# Design review: a minibinder against a DUF86 protein

The target was a DUF86 domain-containing protein from an unclassified Pseudanabaena.

Target sequence: MKEINPEVVRRKLDEILDYINDLKSFEMLSLEEFLSERYRQFTIERIMELIVQAAIDINRYLLKKKGVNPSSLSSYKTFVEIGNLGIITESLAEVIKQSIDTRNALAHRYDDISPEEVFEEIADILEKYPIYARQVSTFLESLDENPEESI

Starting binder sequence: SLFRFFRKKLSEEEEEEALEIFDEALKERRKNGLSIDEMIEYLKEKAEKLPDSNAKEVMEEFVRLIEQ

The two are predicted to dock like this:
Amino acid sequence: MKEINPEVVRRKLDEILDYINDLKSFEMLSLEEFLSERYRQFTIERIMELIVQAAIDINRYLLKKKGVNPSSLSSYKTFVEIGNLGIITESLAEVIKQSIDTRNALAHRYDDISPEEVFEEIADILEKYPIYARQVSTFLESLDENPEESI
Amino acid sequence: SLFRFFRKKLSEEEEEEALEIFDEALKERRKNGLSIDEMIEYLKEKAEKLPDSNAKEVMEEFVRLIEQ
Repeated sequence: MKEINPEVVRRKLDEILDYINDLKSFEMLSLEEFLSERYRQFTIERIMELIVQAAIDINRYLLKKKGVNPSSLSSYKTFVEIGNLGIITESLAEVIKQSIDTRNALAHRYDDISPEEVFEEIADILEKYPIYARQVSTFLESLDENPEESI
Repeated sequence: SLFRFFRKKLSEEEEEEALEIFDEALKERRKNGLSIDEMIEYLKEKAEKLPDSNAKEVMEEFVRLIEQ
């Protein structure tokens, strides 16, 4: 098993938590308020994309350290594999991997995602990504109790 | 959406430049507690400093759009 540097992962988790807090500043918007202001739509879309991308980056780092070639995996499969490895629960992996569809729709030139659909995804991201961050953090703590995995 | 706006009008390289400006604005908002109006002014100043290009023109159009 290759050495995991917990601080590399913790810095990425801090980025996710910062973006989650940024996104929370919009959680009390009504749909009407969201639809009326383009700045809010664009800001929320970008924050959501950045959250999901940072999680993918963590997944790829951890898989590489576990001896899995992350370049051979789709972003979707990275969530499945960290679930198979027990880094996150398999039940979380099954539901959170669907965020890849949202991120792809936000990131692609010609994909259609309506503002209404973006608004609906805010709650999903705010529900799932704090859980993801806690589970990854718990995994990192287990490395401190078993230092041979971190070395 | 914003990213459809940029991605429809910009090459991949130009889009990356525009998104970097926007991402830095998000970090400044977090760091300094910027209001929406201050964010728009930050983006306006950054767009004005871009070299004359399609990317500059699109960023200036973007700023006008979000001011509405």

All structures and binding changes described here were computed predictions, not measurements.

## Round 1

Tried serine in place of binder Arg4, asparagine in place of Arg7 and tyrosine in place of Arg29; predicted binding dropped sharply from the starting design, which remained the reference. The arginines had hydrogen-bonded to target Ile113, Leu106 and Ser25 respectively, and Arg7 had paired with target Glu49. The variant could not be placed reliably, leaving each swap's share unknown.

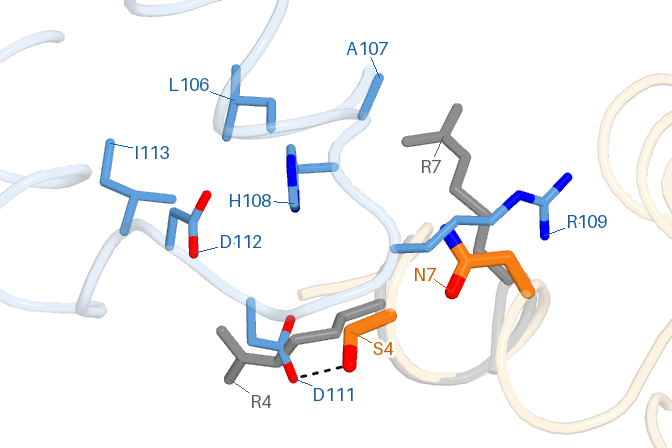
Serine in place of Arg4 and asparagine in place of Arg7, with old side chains gray, new ones orange and target residues, including Leu106 and Ile113, blue. Each close-up shows one of several predicted models, with close polar atoms joined by dashes; a bond that most other predictions lack is treated as absent in the text.

## Round 2

For the variant with glutamine in place of Glu15, lysine in place of Arg30 and tyrosine in place of Phe62, predicted affinity declined steeply. In the reference, Glu15 formed a salt bridge with target Arg109, Arg30 paired with target Asp18 and Asp22, and Phe62 rested against target Phe42. Although the swaps were conservative, no dependable complex emerged.

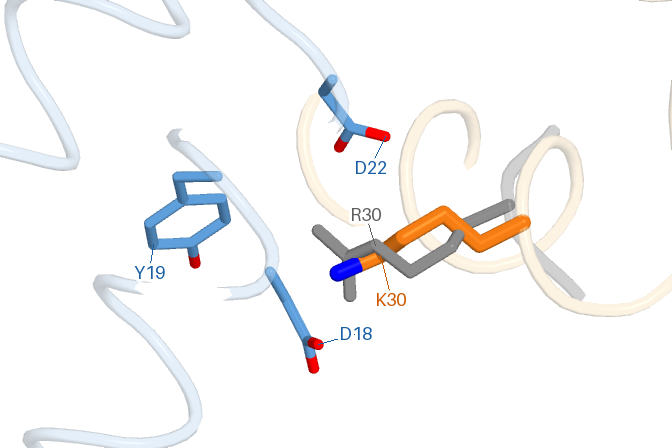
Lysine in place of Arg30, beside target Asp18, Tyr19 and Asp22.

## Round 3

Proline in place of Ile36 rendered the binder more potent in predicted binding, and this became the reference. Both residues lay against target Tyr39, so the contacts did not explain the gain. Proline's rigid backbone may have suited this part of binder helix 3.

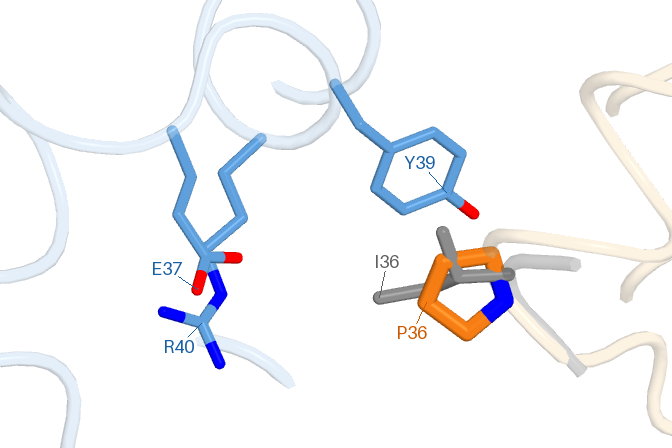
Proline in place of Ile36, near target Glu37, Tyr39 and Arg40.

## Round 4

Tried asparagine in place of Phe3, alanine in place of Arg4 and methionine in place of Ile66; modelled binding rose, and all three were carried forward. Phe3 had leaned on target Phe42 and Arg46, whereas Asn3 hydrogen-bonded to target Glu49 and the Leu106 backbone and touched Ala107. Binder Leu2 took up the vacated packing, and its backbone bonded to target Glu45.

Ala4 gave up arginine's contacts with target Leu106 and Asp112, while Met66 reached target Tyr39 as well as Phe42. A close approach of like charges, binder Arg7 and target Arg46, also disappeared. Better polar matching plausibly helped, but no swap was isolated.

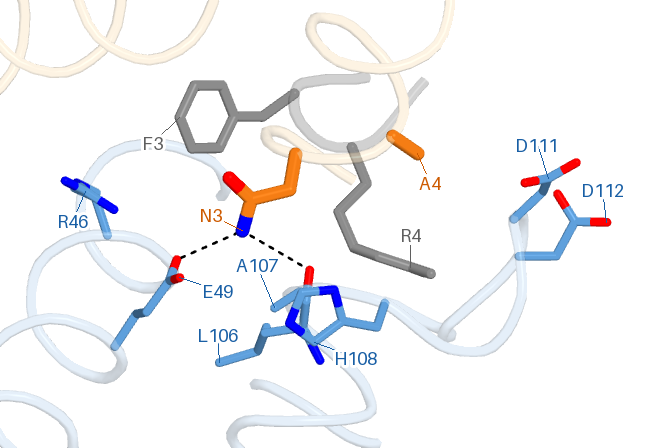
Asparagine in place of Phe3 and alanine in place of Arg4, with target Arg46, Glu49, Leu106 and Asp112.

## Round 5

For the variant with phenylalanine in place of Gln68, computed affinity declined sharply. The terminal glutamine had only grazed target Ser36, Glu37 and Arg38, and phenylalanine found no lasting partner. Binder Leu2 lost its bond to target Glu45, and binder Arg29 and Ile40 lost touch with target Tyr39, suggesting an indirect disturbance.

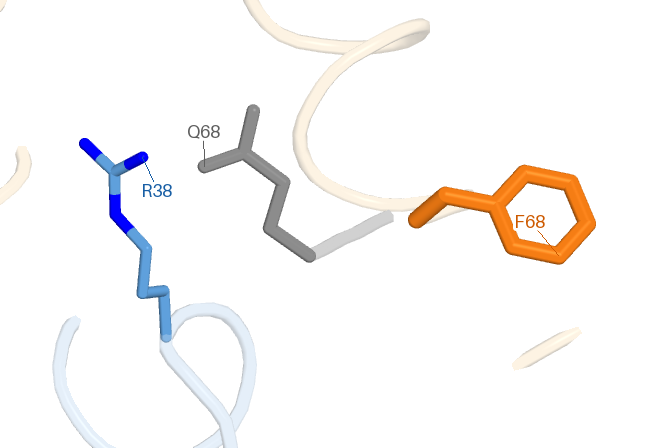
Phenylalanine in place of Gln68, with target Arg38.

## Round 6

Asparagine in place of Asp23, aspartate in place of Leu26 and methionine in place of Phe62 rendered predicted binding far weaker, with no trustworthy placement. Asp23 had formed a salt bridge with target Arg46, Leu26 had covered target Arg46 and Ile47, and Phe62 had met target Phe42. Neutralising a paired charge and charging a hydrophobic contact could both have been costly.

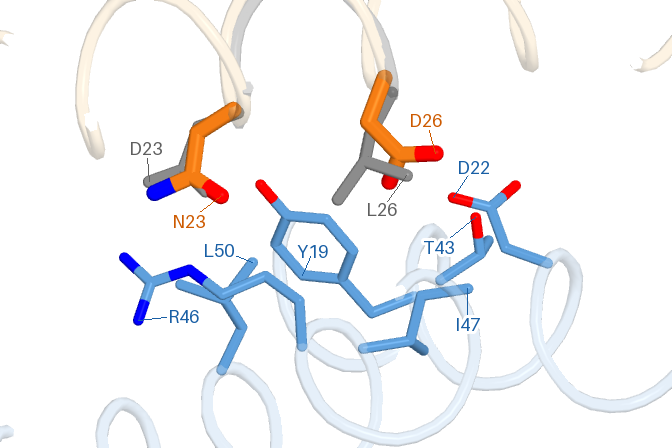
Aspartate in place of Leu26 and asparagine in place of Asp23, overlaid on the reference pose near target Arg46, Ile47 and Leu50.

## Round 7

Tried tyrosine in place of Asn3, glutamine in place of Arg7 and isoleucine in place of Pro36; predicted binding dropped heavily. Tyr3 packed broadly and bonded to target Arg46, but lacked asparagine's hydrogen bonds to target Glu49 and Leu106. Gln7 bonded to the backbone of target Ala107, which Arg7 had only brushed. Ile36 still met target Tyr39, but reversing the earlier proline gain may have contributed.

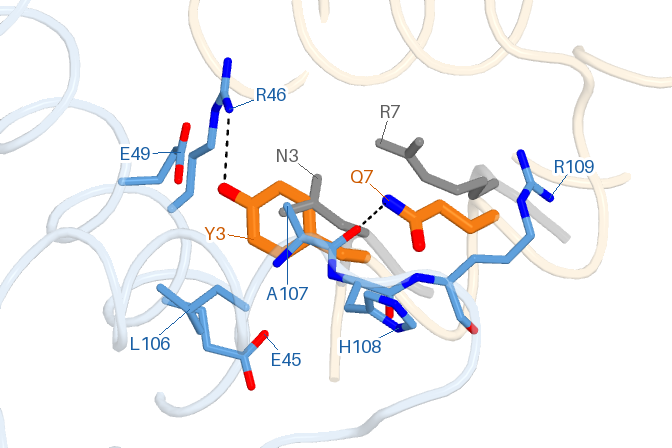
Tyrosine in place of Asn3 and glutamine in place of Arg7, with target Arg46, Glu49, Leu106 and Ala107.

## Round 8

For the variant with leucine in place of Phe62, expected affinity held roughly steady, and the reference was unchanged. Either side chain sat against target Phe42, suggesting that this hydrophobic contact did not need an aromatic ring from the binder.

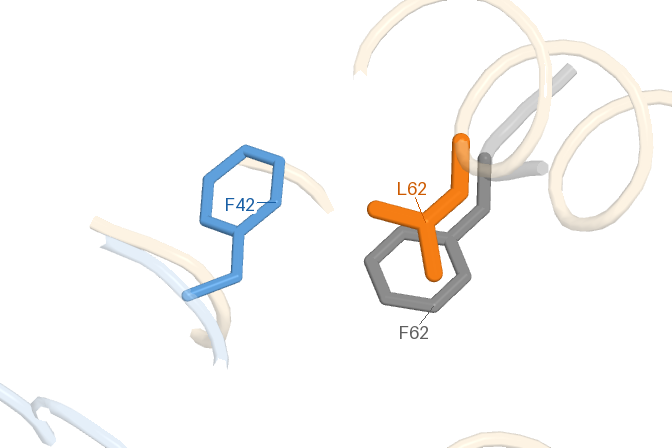
Leucine in place of Phe62, beside target Phe42.

## Round 9

Methionine in place of Leu2, arginine in place of Glu15 and leucine in place of Phe62 rendered modelled binding stronger, giving a new reference. Met2 preserved the packing against target Phe42 and Arg46 and the backbone bond to Glu45, while binder Asn3 gained packing against target Leu106. Neither residue at position 15 engaged the target consistently, and Leu62 stayed on target Phe42. Since Leu62 alone had been neutral, the gain probably involved the other swaps or the combination.

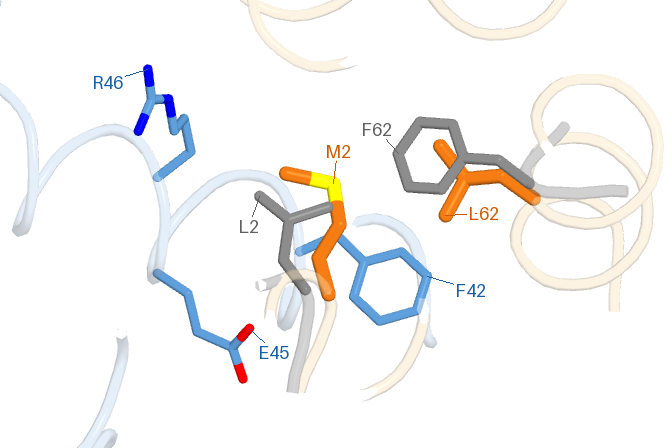
Methionine in place of Leu2 and leucine in place of Phe62, with target Phe42, Glu45 and Arg46.

## Round 10

Tried leucine in place of Lys8, lysine in place of Arg30 and tryptophan in place of Met39; computed binding dropped steeply. Leu8 lost the contact with target Tyr110. Lys30 touched target Asp22 but lacked arginine's salt bridges to Asp18 and Asp22, perhaps because an amine spans carboxylates less readily than a guanidinium group. Trp39 reached target Thr43 in addition to Tyr39, while binder Arg29 shifted from target Ser25 and Phe26 to Asp22.

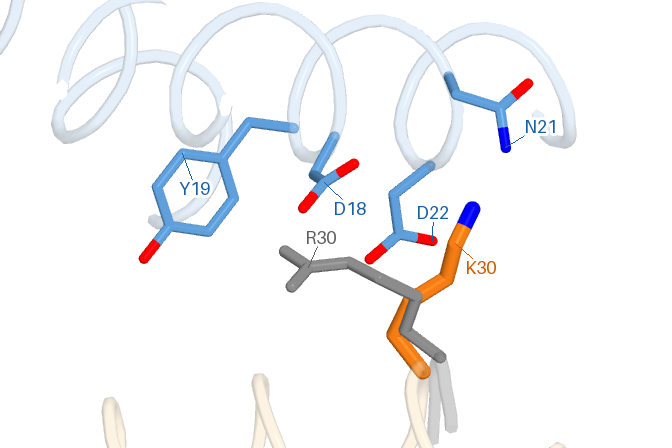
Lysine in place of Arg30, with target Asp18, Tyr19, Asn21 and Asp22.

## Round 11

For the variant with arginine in place of Ser1, phenylalanine in place of Arg29 and isoleucine in place of Leu62, predicted affinity declined greatly. Unlike the loosely engaged serine, Arg1 paired with target Glu45 and bonded to the Ile113 backbone, but binder Met2 lost its own bond to Glu45. Phe29 gave up arginine's hydrogen bonds to target Ser25 and Tyr39 and its packing against Phe26. Ile62 still met target Phe42. The losses apparently outweighed the new contacts.

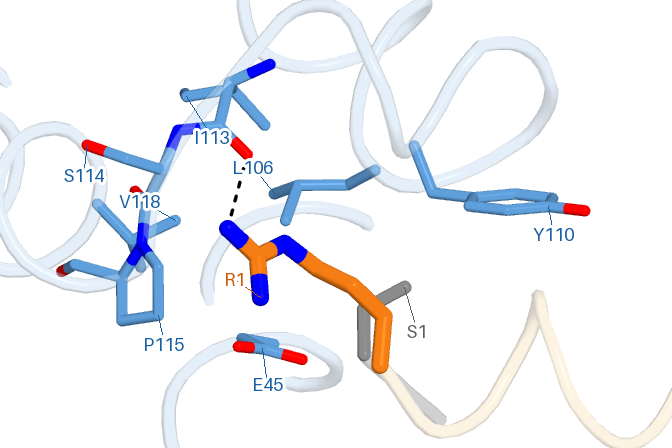
Arginine in place of Ser1, near target Glu45, Tyr110, Ile113 and Pro115.

## Round 12

Tryptophan in place of Ser1, valine in place of Lys27 and isoleucine in place of Met39 rendered the binder far less potent in predicted binding. Trp1 gained packing against target Phe34, Gln41, Ile113 and Pro115, while Val27 lost a faint contact with target Tyr19. Ile39 stayed against target Tyr39, though binder Ile40 came away from it. These contacts did not readily explain so large a fall.

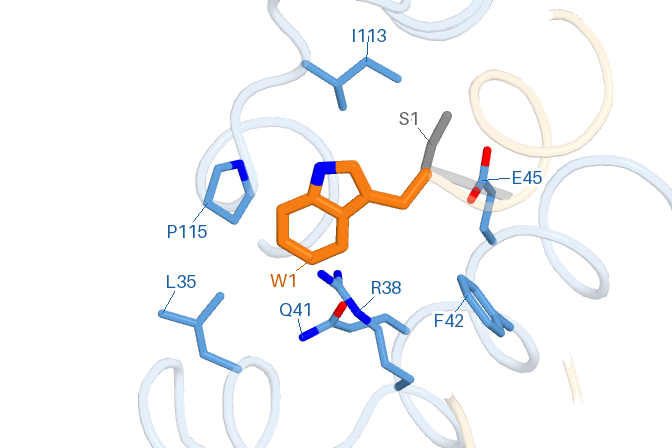
Tryptophan in place of Ser1, near target Gln41, Glu45, Ile113 and Pro115.

## Round 13

Tried glycine in place of Asp23; modelled binding dropped. The salt bridge to target Arg46 and the packing against Leu50 disappeared, although the backbone of binder Leu19 picked up a bond to that arginine. This single swap supported the value of the charge pair, though glycine may also have loosened binder helix 2.

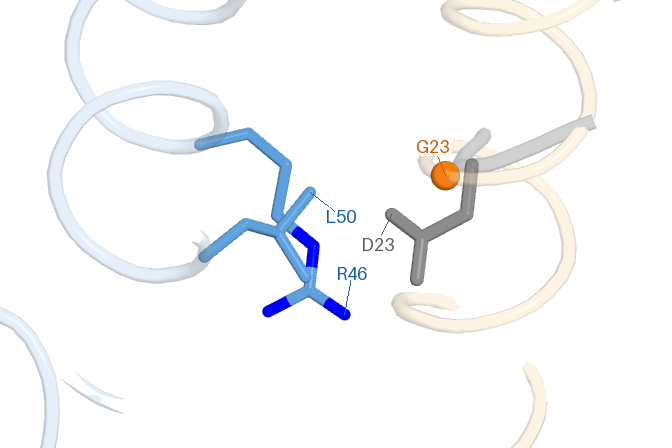
Glycine in place of Asp23, with target Arg46 and Leu50.

## Round 14

For the variant with arginine in place of Ser1 and aspartate in place of both Lys8 and Phe22, computed affinity declined sharply, and the binding geometry was uncertain. Ser1 had made only glancing contacts, Lys8 had lain against target Tyr110, and Phe22 had covered target Phe42, Thr43 and Arg46. Exchanging that central ring for a charge was a likely, but unisolated, cause.

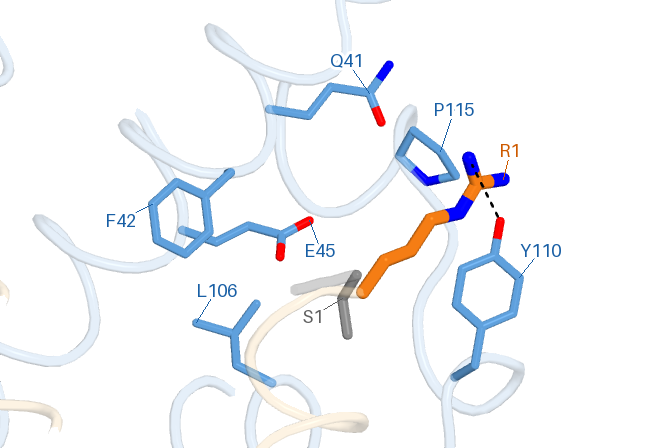
Arginine in place of Ser1, with target Phe42, Glu45 and Leu106.

## Round 15

Serine in place of Met2 and valine in place of both Arg29 and Ile40 rendered predicted binding much weaker. Ser2 kept contact with target Phe42 and added a hydrogen bond to Glu45, but no longer covered Arg46. The valines seemed too short for their sites: Val29 lost target Ser25, Phe26 and Tyr39, and Val40 also lost Tyr39.

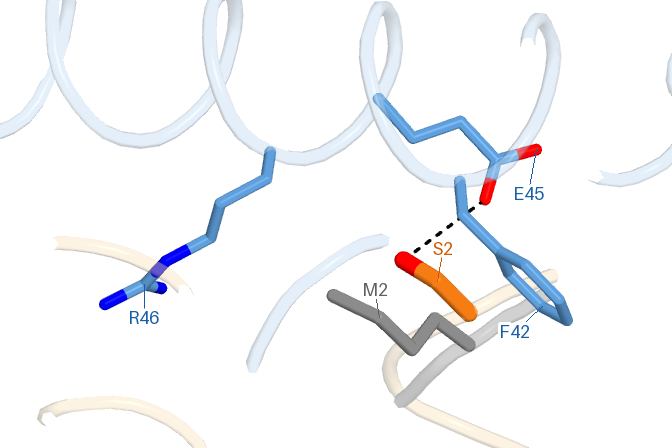
Serine in place of Met2, beside target Phe42, Glu45 and Arg46.

## Round 16

Tried tyrosine in place of Phe22, lysine in place of Arg29 and phenylalanine in place of Leu62; expected binding dropped sharply. Tyr22 hydrogen-bonded to target Thr43 but ceased to rest against Phe42. Lys29 kept the charge without arginine's hydrogen bonds, merely skimming target Tyr39. Phe62 still met target Phe42 and had earlier matched leucine, so the other swaps were likelier causes.

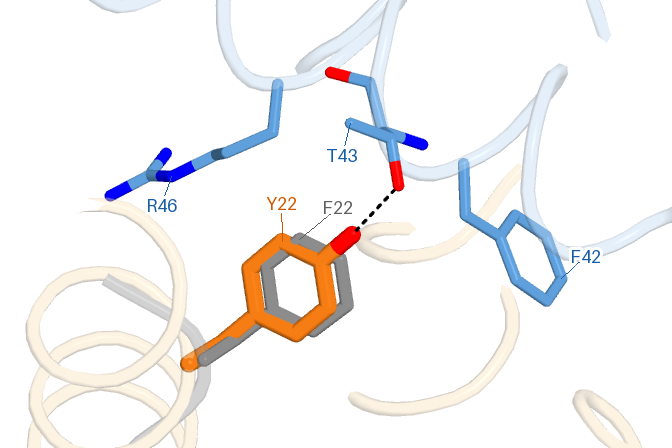
Tyrosine in place of Phe22, with target Phe42, Thr43 and Arg46.

## Round 17

For the variant with valine in place of Phe22, leucine in place of Arg29 and methionine in place of Pro36, predicted affinity declined steeply. Val22 retained only a slight touch on target Arg46, Leu29 held no partner, and Met36 remained against target Tyr39. Binder Met2 and Asn3 also shed contacts, suggesting that the disturbance spread to helix 1.

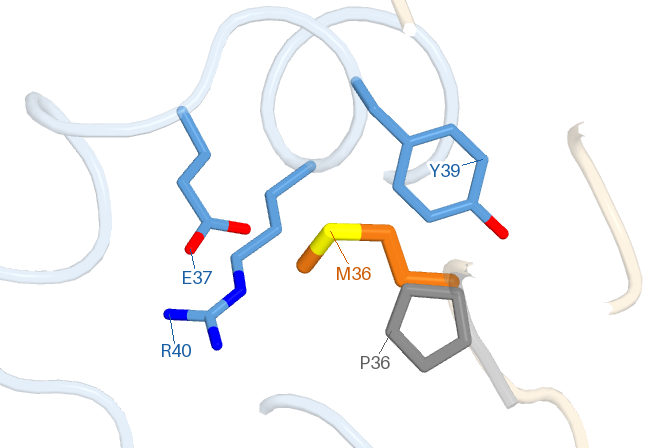
Methionine in place of Pro36, near target Glu37, Tyr39 and Arg40.

## The final design and what the target wants

The round 9 design was the best overall, with far stronger predicted binding than the start. It carried Met2, Asn3, Ala4, Arg15, Pro36, Leu62 and Met66, from rounds 3, 4 and 9.

Final binder sequence: SMNAFFRKKLSEEEREEALEIFDEALKERRKNGLSPDEMIEYLKEKAEKLPDSNAKEVMEELVRLMEQ

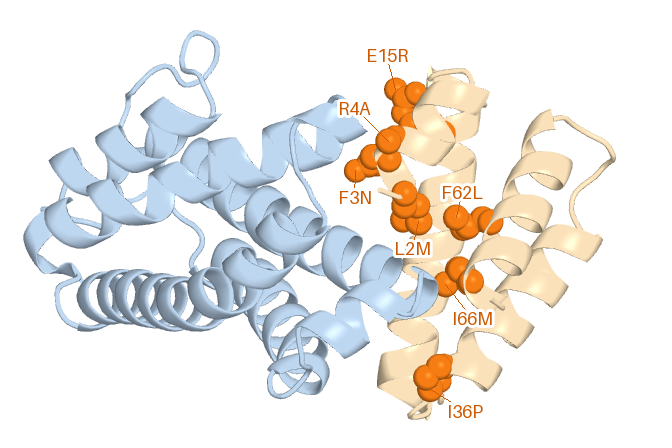
The final complex, with the target pale blue, the binder pale orange and side chains that differ from the start as orange spheres.

The predictions favored hydrophobic cover for the target's aromatic rings: binder Met2, Phe22, Leu62, Leu65 and Met66 around target Phe42, and binder Pro36, Met39, Ile40 and Met66 around target Tyr39. Proline at 36 was the only swap shown to help alone, while position 62 accepted leucine or phenylalanine.

Around that patch, they favored matched polar groups: binder Asp23 against target Arg46, flanked by binder Leu19 and Leu26; Arg30 across target Asp18 and Asp22; Arg29 reaching target Ser25, Phe26 and Tyr39; and a small amide at position 3 for target Glu49 and the Leu106 backbone.

They disfavored every variant that replaced binder Phe22, Arg29 or Arg30, even conservatively, or enlarged Ser1, although those swaps always came with others. Glycine at 23 and phenylalanine at 68 each weakened predicted binding alone. Preserving the established contacts generally fared better than adding bulk at the binder's ends.